Shaping a minibinder against a bacterial restriction endonuclease

The starting design is a minibinder that lays its first helix along a bacterial restriction endonuclease. All structures and binding outcomes here are computed, not measured.

Target sequence: MKIAQALQKEYQKRIGDDWVNSPFGWIKQTLPSRTIGKIGEELVERFCNKYGIKVNRPGSHDADLVIGQARVEVKFSTLWGAGFYKFQQIRDQGYDYIVALGVSPDSAHCWVIPKMEAMRNAEVQHAGRRGSDTQWITIDPSSPPEWIKAFGGDLRQVNVVELLRRLSQAQ

Starting binder sequence: QDAELVFLEFAALIFEIKREIVKRLLDAAEKDGDDKDGSDRVERAFRILRKMFDKLERMIEEKKEEIEEYKKQ

A model of the two together, with the target as the first chain:
């Protein structure tokens, strides 16, 4: 029953701010990182399927999805209290693109980022007390850095479906 | 194409995934409840999960109706 208790606490934690009436509030609550990552992968996969964009799960652990022929790592973040997304654990591994998905109380963002651009712009995350340093990408969606604007943005302002369709057509 | 429609479709997908997660938890909790001495804590957890599931079903239906209305424009 611990999962049910976690969901109950999650639902009750967000009283009295922008997330309370948000349809996305349940995602904002703390969940295990593995569960959050799986939600992001599922969202991107279902979104692609909704719009007829070829997507498959790979047979290896090198990528989360294959969109067309492009190996994709999915990064998923809700809006943190300080007003930014954090796309964590950016690593030089066997994928070609990152699909970065951000969810805010009343909006969502998606960027399709070539691995080299992601690696070039990632910053070293300070590794808390005992962890190893990792790289991450921090984005203020209300004032995104210029480098990321070519790769996507707010679902209401940028044709993200076309970005994903073009990705599916890449070699 | 229509950016607002795209966002509405995305929101519906989020609700559908949450519904599937809650459904799995509800099914698992039902099985555990059958195998355990019942308690007020277990019964409260069932009630909360059921309320969440019912609310999600309503929210998904409302969002689908909103999507269909939007498509008629």
């Amino acid at each position: 029953m611990k999962i049910a208790q976690a969901l109950q606490k999650e639902y009750q934690k967000r009283i009295g701010d922008d997330w309370v009436n948000s349809p996305f509030g349940w995602i904002k609550q703390t969940l295990p990182s593995r569960t959050i990552g799986k939600i992001g992968e599922e969202l991107v996969e279902r979104f692609c399927n909704k719009y007829g964009i070829k997507v498959n799960r790979p047979g290896s652990h090198d990528a989360d999805l294959v969109i067309g022929q492009a190996r994709v790592e999915v990064k998923f973040s809700t809006l943190w209290g300080a007003g930014f997304y954090k796309f964590q654990q950016i690593r030089d591994q066997g994928y070609d693109y990152i699909v970065a998905l951000g969810v805010s109380p009343d909006s969502a963002h998606c960027w399709v980022i070539p691995k080299m651009e992601a690696m070039r712009n990632a910053e070293v995350q300070h590794a808390g007390r005992r962890g190893s340093d990792t790289q991450w990408i921090t984005i203020d969606p209300s004032s995104p850095p210029e480098w990321i604007k070519a790769f996507g943005g707010d679902l209401r302002q940028v044709n993200v479906v076309e970005l994903l369709r073009r990705l599916s057509q890449a070699q | 194409q229509d950016a607002e429609l795209v966002f509405l479709e995305f929101a519906a997908l989020i609700f559908e995934i949450k519904r599937e997660i809650v459904k799995r938890l509800l099914d698992a909790a039902e099985k555990d409840g059958d195998d355990k001495d019942g308690s007020d804590r277990v019964e409260r957890a069932f009630r909360i999960l059921r309320k969440m599931f019912d609310k999600l079903e309503r929210m998904i239906e409302e969002k689908k109706e909103e999507i269909e209305e939007y498509k008629k424009q």

The binder's Phe10 sits among the target's Leu43, Phe47, Leu101, Val103, Ala108 and Leu155, with binder Phe7 and Ile14 extending the nonpolar face. Its Glu4 and Glu9 form salt bridges with target Arg156 and Lys50. Each variant edits the parent sequence, the best design so far, and its edits are dropped unless it becomes the new parent. Edited residues always belong to the binder.

What follows from Ile17 to Gln and Met59 to Trp? Ile17 lies against target Glu42, Leu43 and Arg46, while Met59, on the second helix, has no lasting contact. Predicted binding is greatly reduced, and no reliable pose emerges. A polar amide may suit the surface around Leu43 poorly, though the bulky tryptophan could also contribute.

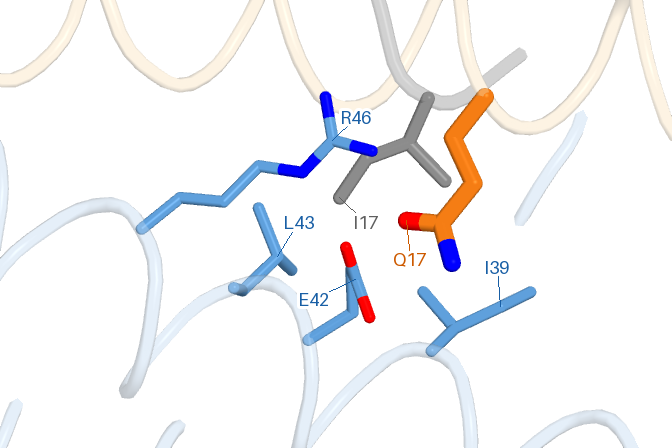
Ile17 to Gln, overlaid on the parent's pose near target Glu42, Leu43 and Arg46, with the old side chain gray, the new one orange and target residues blue. These views use one predicted model apiece and draw its polar contacts as dashes; only those that persist from model to model count as bonds in the text.

How does the binder fare with Gln1 to Glu, Leu25 to Gln and Ala45 to His? Gln1 grazes target Asn159, Leu25 grazes target Leu7, and Ala45 has no steady partner. Predicted binding is improved, and this becomes the parent sequence. Glu1 rests on target Tyr51 and Val161 and forms a salt bridge with Arg165. That charge pair is the likeliest cause, since neither of the other new residues holds a target contact.

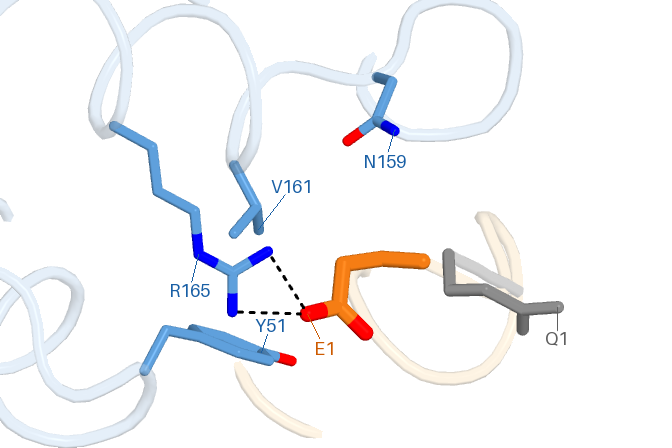
Gln1 to Glu, with target Tyr51, Asn159, Val161 and Arg165.

What about Val6 to Met with Phe7 to Glu? Val6 touches target Phe47 and Val161, and Phe7 nestles among target Phe24, Asp106, Ser107, Ala108 and Arg156. Computed binding goes down sharply, leaving no dependable pose. Replacing a ring with a negative charge near Phe24 and Asp106 is probably costly, and methionine may add crowding.

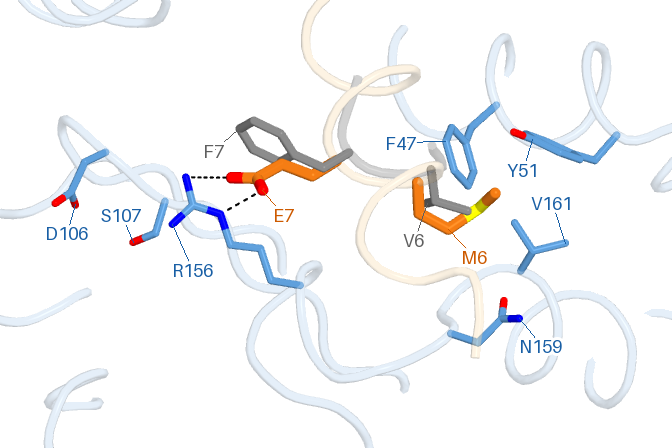
Phe7 to Glu and Val6 to Met, with target Phe47, Asp106, Arg156 and Val161.

What happens with Phe7 to Leu, Glu9 to Arg and Lys18 to Ile? Phe7 occupies that same site, Glu9 pairs with target Lys50, and Lys18 lies on target Trp26. Predicted binding is much weaker, and the binder's placement is uncertain. Leucine may underfill the site and arginine may repel Lys50, but the effects cannot be separated.

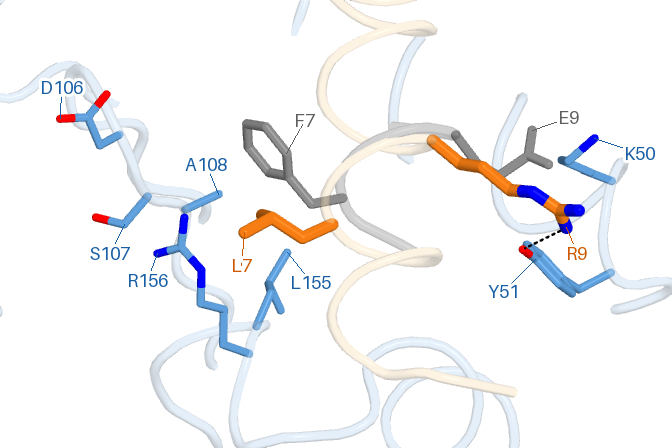
Phe7 to Leu and Glu9 to Arg, with target Lys50, Ala108 and Arg156.

Where do Leu13 to Ile, Phe15 to Pro and Lys31 to Arg lead? Leu13 meets target Arg46 and Phe47, Phe15 covers target Pro23 and Phe24, and Lys31 has no regular partner. Predicted binding is reduced. Ile13 adds target Leu43, but Pro15 loses both contacts and the Glu9 salt bridge disappears. Proline in mid-helix lacks a backbone hydrogen bond donor, making it the main suspect.

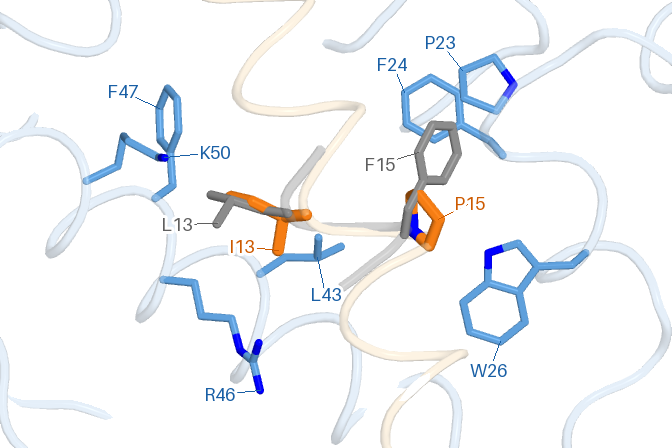
Leu13 to Ile and Phe15 to Pro, with target Pro23, Phe24, Leu43 and Phe47.

What is the effect of Phe7 to Trp, Glu9 to Tyr and Ile17 to Val? These residues lie by target Phe24, Lys50 and Leu43, respectively. Predicted binding is essentially unchanged, so the parent stays. Trp7 and Val17 keep their predecessors' partners, and Tyr9 leans on Lys50 without a salt bridge. A larger ring at position 7 seems tolerated and the bridge dispensable here, although gains and losses could cancel.

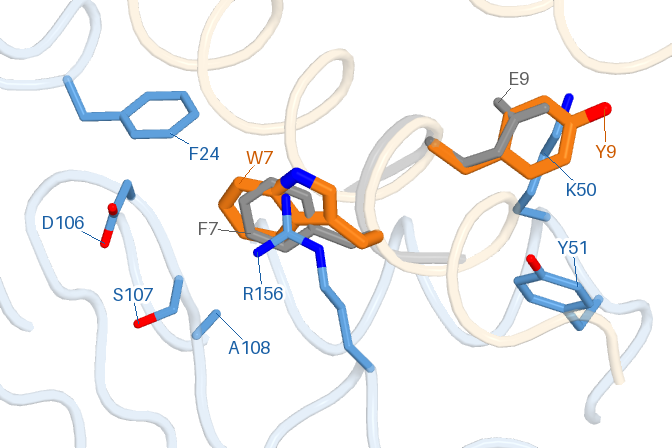
Phe7 to Trp and Glu9 to Tyr, with target Phe24, Lys50 and Arg156.

How do Glu1 to Gln, Glu9 to Asp and Ile21 to Thr play out? The glutamates pair with target Arg165 and Lys50, and Ile21 touches target Ile39. Computed binding goes down. Gln1 hydrogen bonds to target Asn159 and Asp9 to target Tyr51, but both salt bridges are gone and Thr21 lets go of Ile39. The hydrogen bonds apparently do not cover those losses.

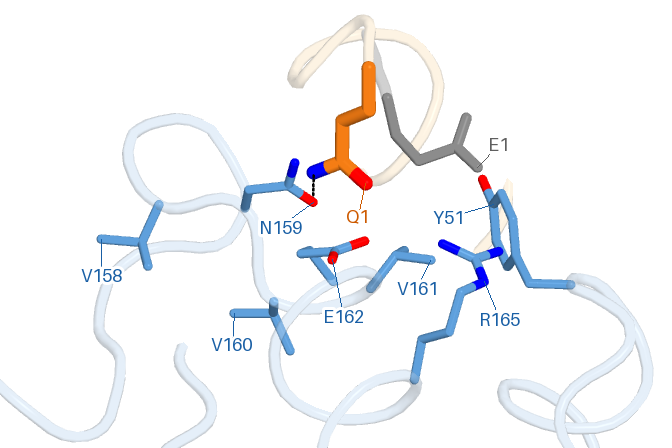
Glu1 to Gln, with target Tyr51, Asn159 and Arg165.

What comes of Glu1 to Phe, Phe7 to Asp and Ile17 to Trp? The original residues engage target Arg165, the Phe24 site and Leu43, respectively. The combination is expected to reduce affinity greatly. The binder shifts: Phe1 touches only target Asn159, Asp7 retains only Arg156, and Trp17 moves to Trp26, Leu31 and Ile39. Binder Glu4 and Glu9 also lose their salt bridges. A hole at position 7 and excess bulk at 17 could both displace the helix.

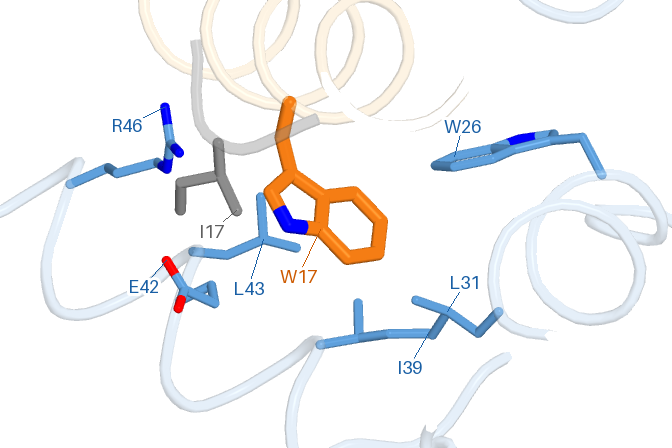
Ile17 to Trp, with target Trp26, Leu31, Ile39 and Leu43.

What do Glu9 to Gly and Lys18 to Ile do? The two residues rest on target Lys50 and Trp26, respectively. Predicted binding is weaker. Gly9 hardly reaches Lys50, and although Ile18 keeps Trp26 and adds target Ile27, binder Ile14 loses Trp26. Glycine may loosen the helix, or isoleucine may disturb neighboring packing.

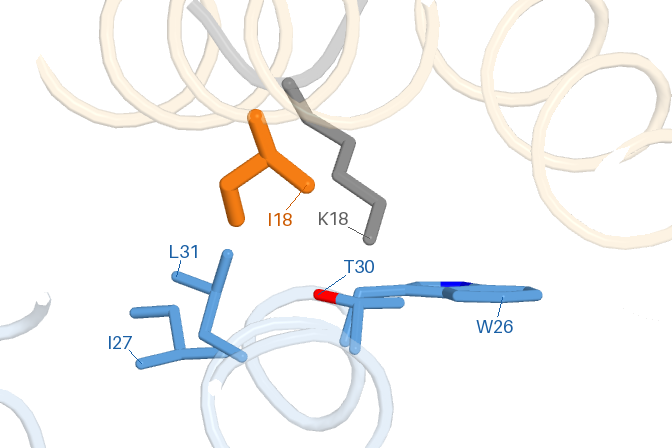
Lys18 to Ile, with target Trp26, Ile27, Thr30 and Leu31.

How does the design respond to Val6 to Ala and Ala11 to Arg? Val6 contacts target Phe47 and Val161, and Ala11 contacts target Phe24. Computed binding goes up, and both edits enter the parent sequence. Ala6 keeps only Phe47, Arg11 spans Pro23 and Phe24, and binder Ala3 picks up target Gln157. Arginine's long stem may cover more nonpolar surface, while alanine may let the helix settle.

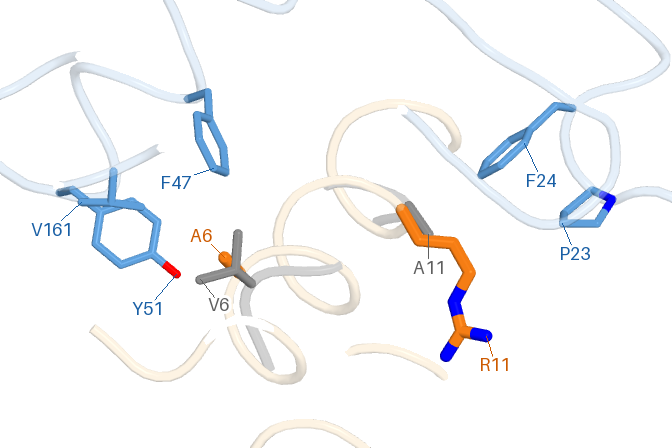
Val6 to Ala and Ala11 to Arg, with target Pro23, Phe24, Phe47 and Val161.

What results from Phe7 to Glu, Phe15 to Trp and Lys18 to Met? Phe7 now touches target Phe24, Ser107, Ala108, Leu155 and Arg156, while Phe15 touches Pro23 and Lys18 touches Trp26. Predicted binding is far weaker. The pose moves, Glu7 holds only Leu155 and Arg156, and Trp15 and Met18 both meet target Pro23 and Phe24. As before, an acid seems a poor substitute for the ring at position 7.

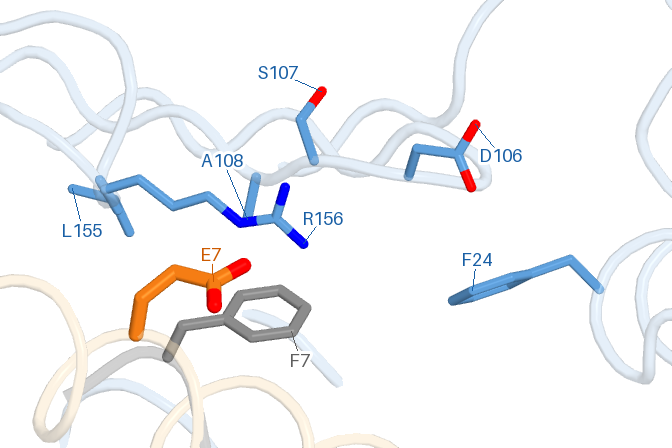
Phe7 to Glu, with target Phe24, Ala108, Leu155 and Arg156.

What about Ala3 to Pro, Arg11 to Leu and Ile17 to Val? Ala3 touches target Arg156 and Gln157, Arg11 covers Pro23 and Phe24, and Ile17 meets Glu42, Leu43 and Arg46. Together they are expected to enhance affinity, and all are carried forward. Pro3 adds target Val158, Leu11 keeps both partners, and Val17 adds Ile39. Binder Glu16 also forms a salt bridge with target Arg46. Proline is often comfortable at a helix's start, and leucine plausibly suits this nonpolar patch, but no edit can be credited alone.

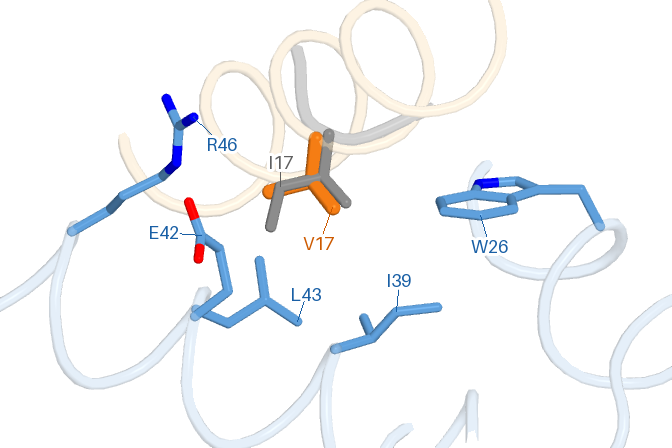
Ile17 to Val, with target Ile39, Glu42, Leu43 and Arg46.

What follows from Glu9 to Asn, Phe15 to His and Val22 to Ala? Glu9 pairs with target Lys50, Phe15 rests on target Pro23, and Val22 has no stable contact. Predicted binding is strongly reduced. Asn9 trades the salt bridge for a hydrogen bond to target Tyr51, His15 only brushes target Tyr11 and Pro23, and binder Ala6 loses target Phe47. Poorer nonpolar packing may explain part of the drop.

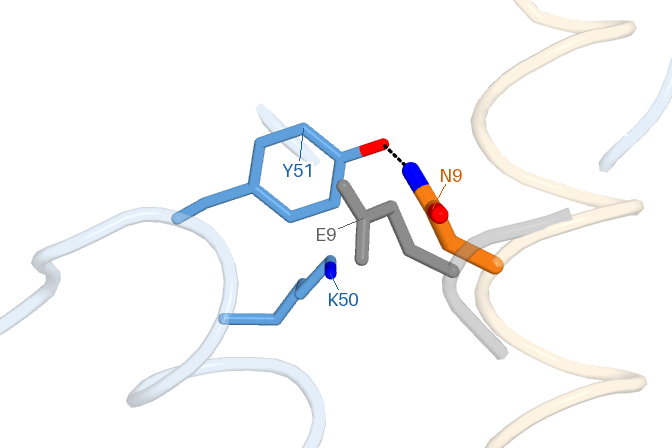
Glu9 to Asn, with target Lys50 and Tyr51.

How do Glu1 to Asp, Phe15 to His and His45 to Ile fare? Glu1 engages target Tyr51, Val161 and Arg165, Phe15 meets target Pro23, and His45 has no steady partner. Computed binding goes down steeply. Asp1 keeps the Arg165 bridge but loses Tyr51 and approaches the like charge of target Glu162. His15 again only skims Pro23, and binder Ile21 loses target Ile39. Both the shorter acid and the more polar ring are plausible causes.

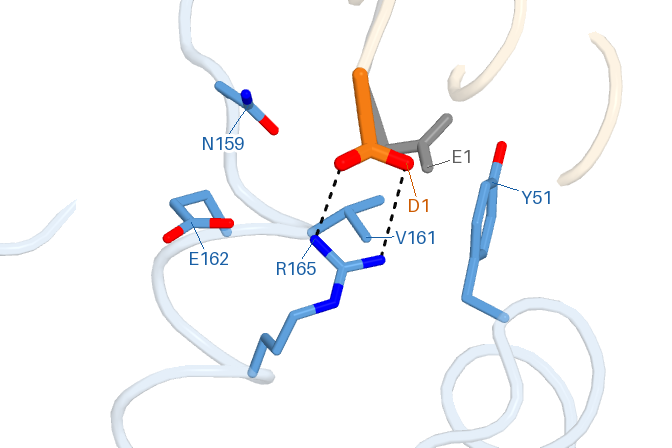
Glu1 to Asp, with target Tyr51, Glu162 and Arg165.

What happens with Glu1 to Asp, Leu13 to Tyr and Lys18 to Glu? Glu1 pairs with target Arg165, Leu13 lies on target Arg46 and Phe47, and Lys18 lies on target Trp26. Predicted binding is much weaker, with no trustworthy pose to explain why. Tyrosine may be too large, and glutamate may suit the tryptophan face less well than lysine.

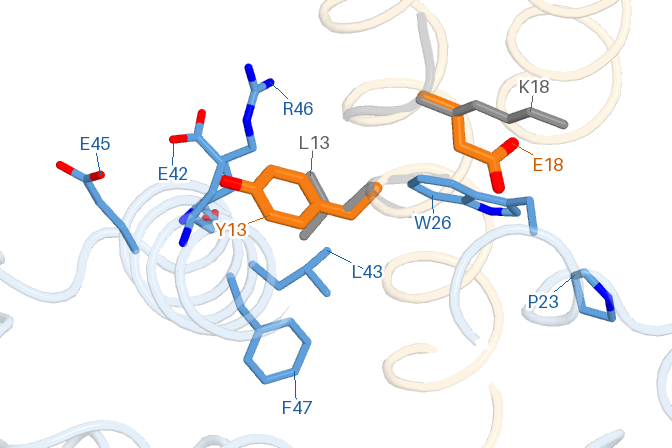
Leu13 to Tyr and Lys18 to Glu, overlaid on the parent's pose near target Trp26, Arg46 and Phe47.

The best design overall carries Glu1, Pro3, Ala6, Leu11, Val17, Gln25 and His45. Its predicted binding is far stronger than the starting design's, and its interface is modelled with confidence.

Final binder sequence: EDPELAFLEFLALIFEVKREIVKRQLDAAEKDGDDKDGSDRVERHFRILRKMFDKLERMIEEKKEEIEEYKKQ

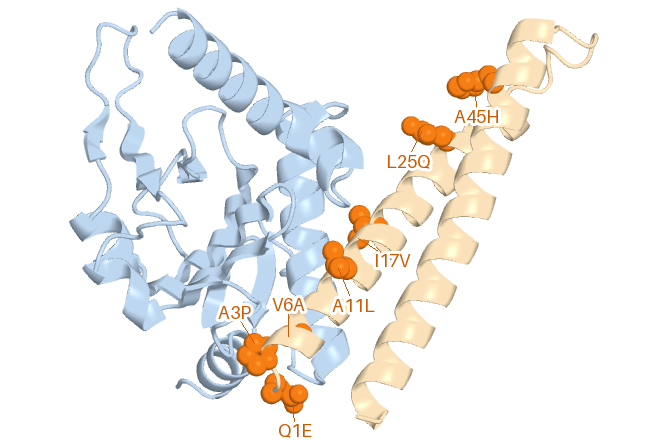
The final complex, with the target pale blue, the binder pale orange and side chains that differ from the start as orange spheres.

The predictions favor a nonpolar helix face built around binder Phe10 and Ile14, neither of which was varied, with an aromatic ring at position 7 beside target Phe24. They favor a small residue at 6, proline at 3, leucine at 11 and phenylalanine at 15 over target Pro23, and valine or isoleucine at 17 against target Leu43. The best design also keeps Leu13, Lys18 and Ile21 along target Phe47, Trp26 and Ile39. Around this face, binder Glu1, Glu4, Glu9 and Glu16 pair with target Arg165, Arg156, Lys50 and Arg46.

The predictions disfavor acids or leucine at 7, replacing the glutamate at 1, glutamine or tryptophan at 17, histidine at 15, and proline or glycine within the helix. Because every variant combines edits, these preferences remain inferences.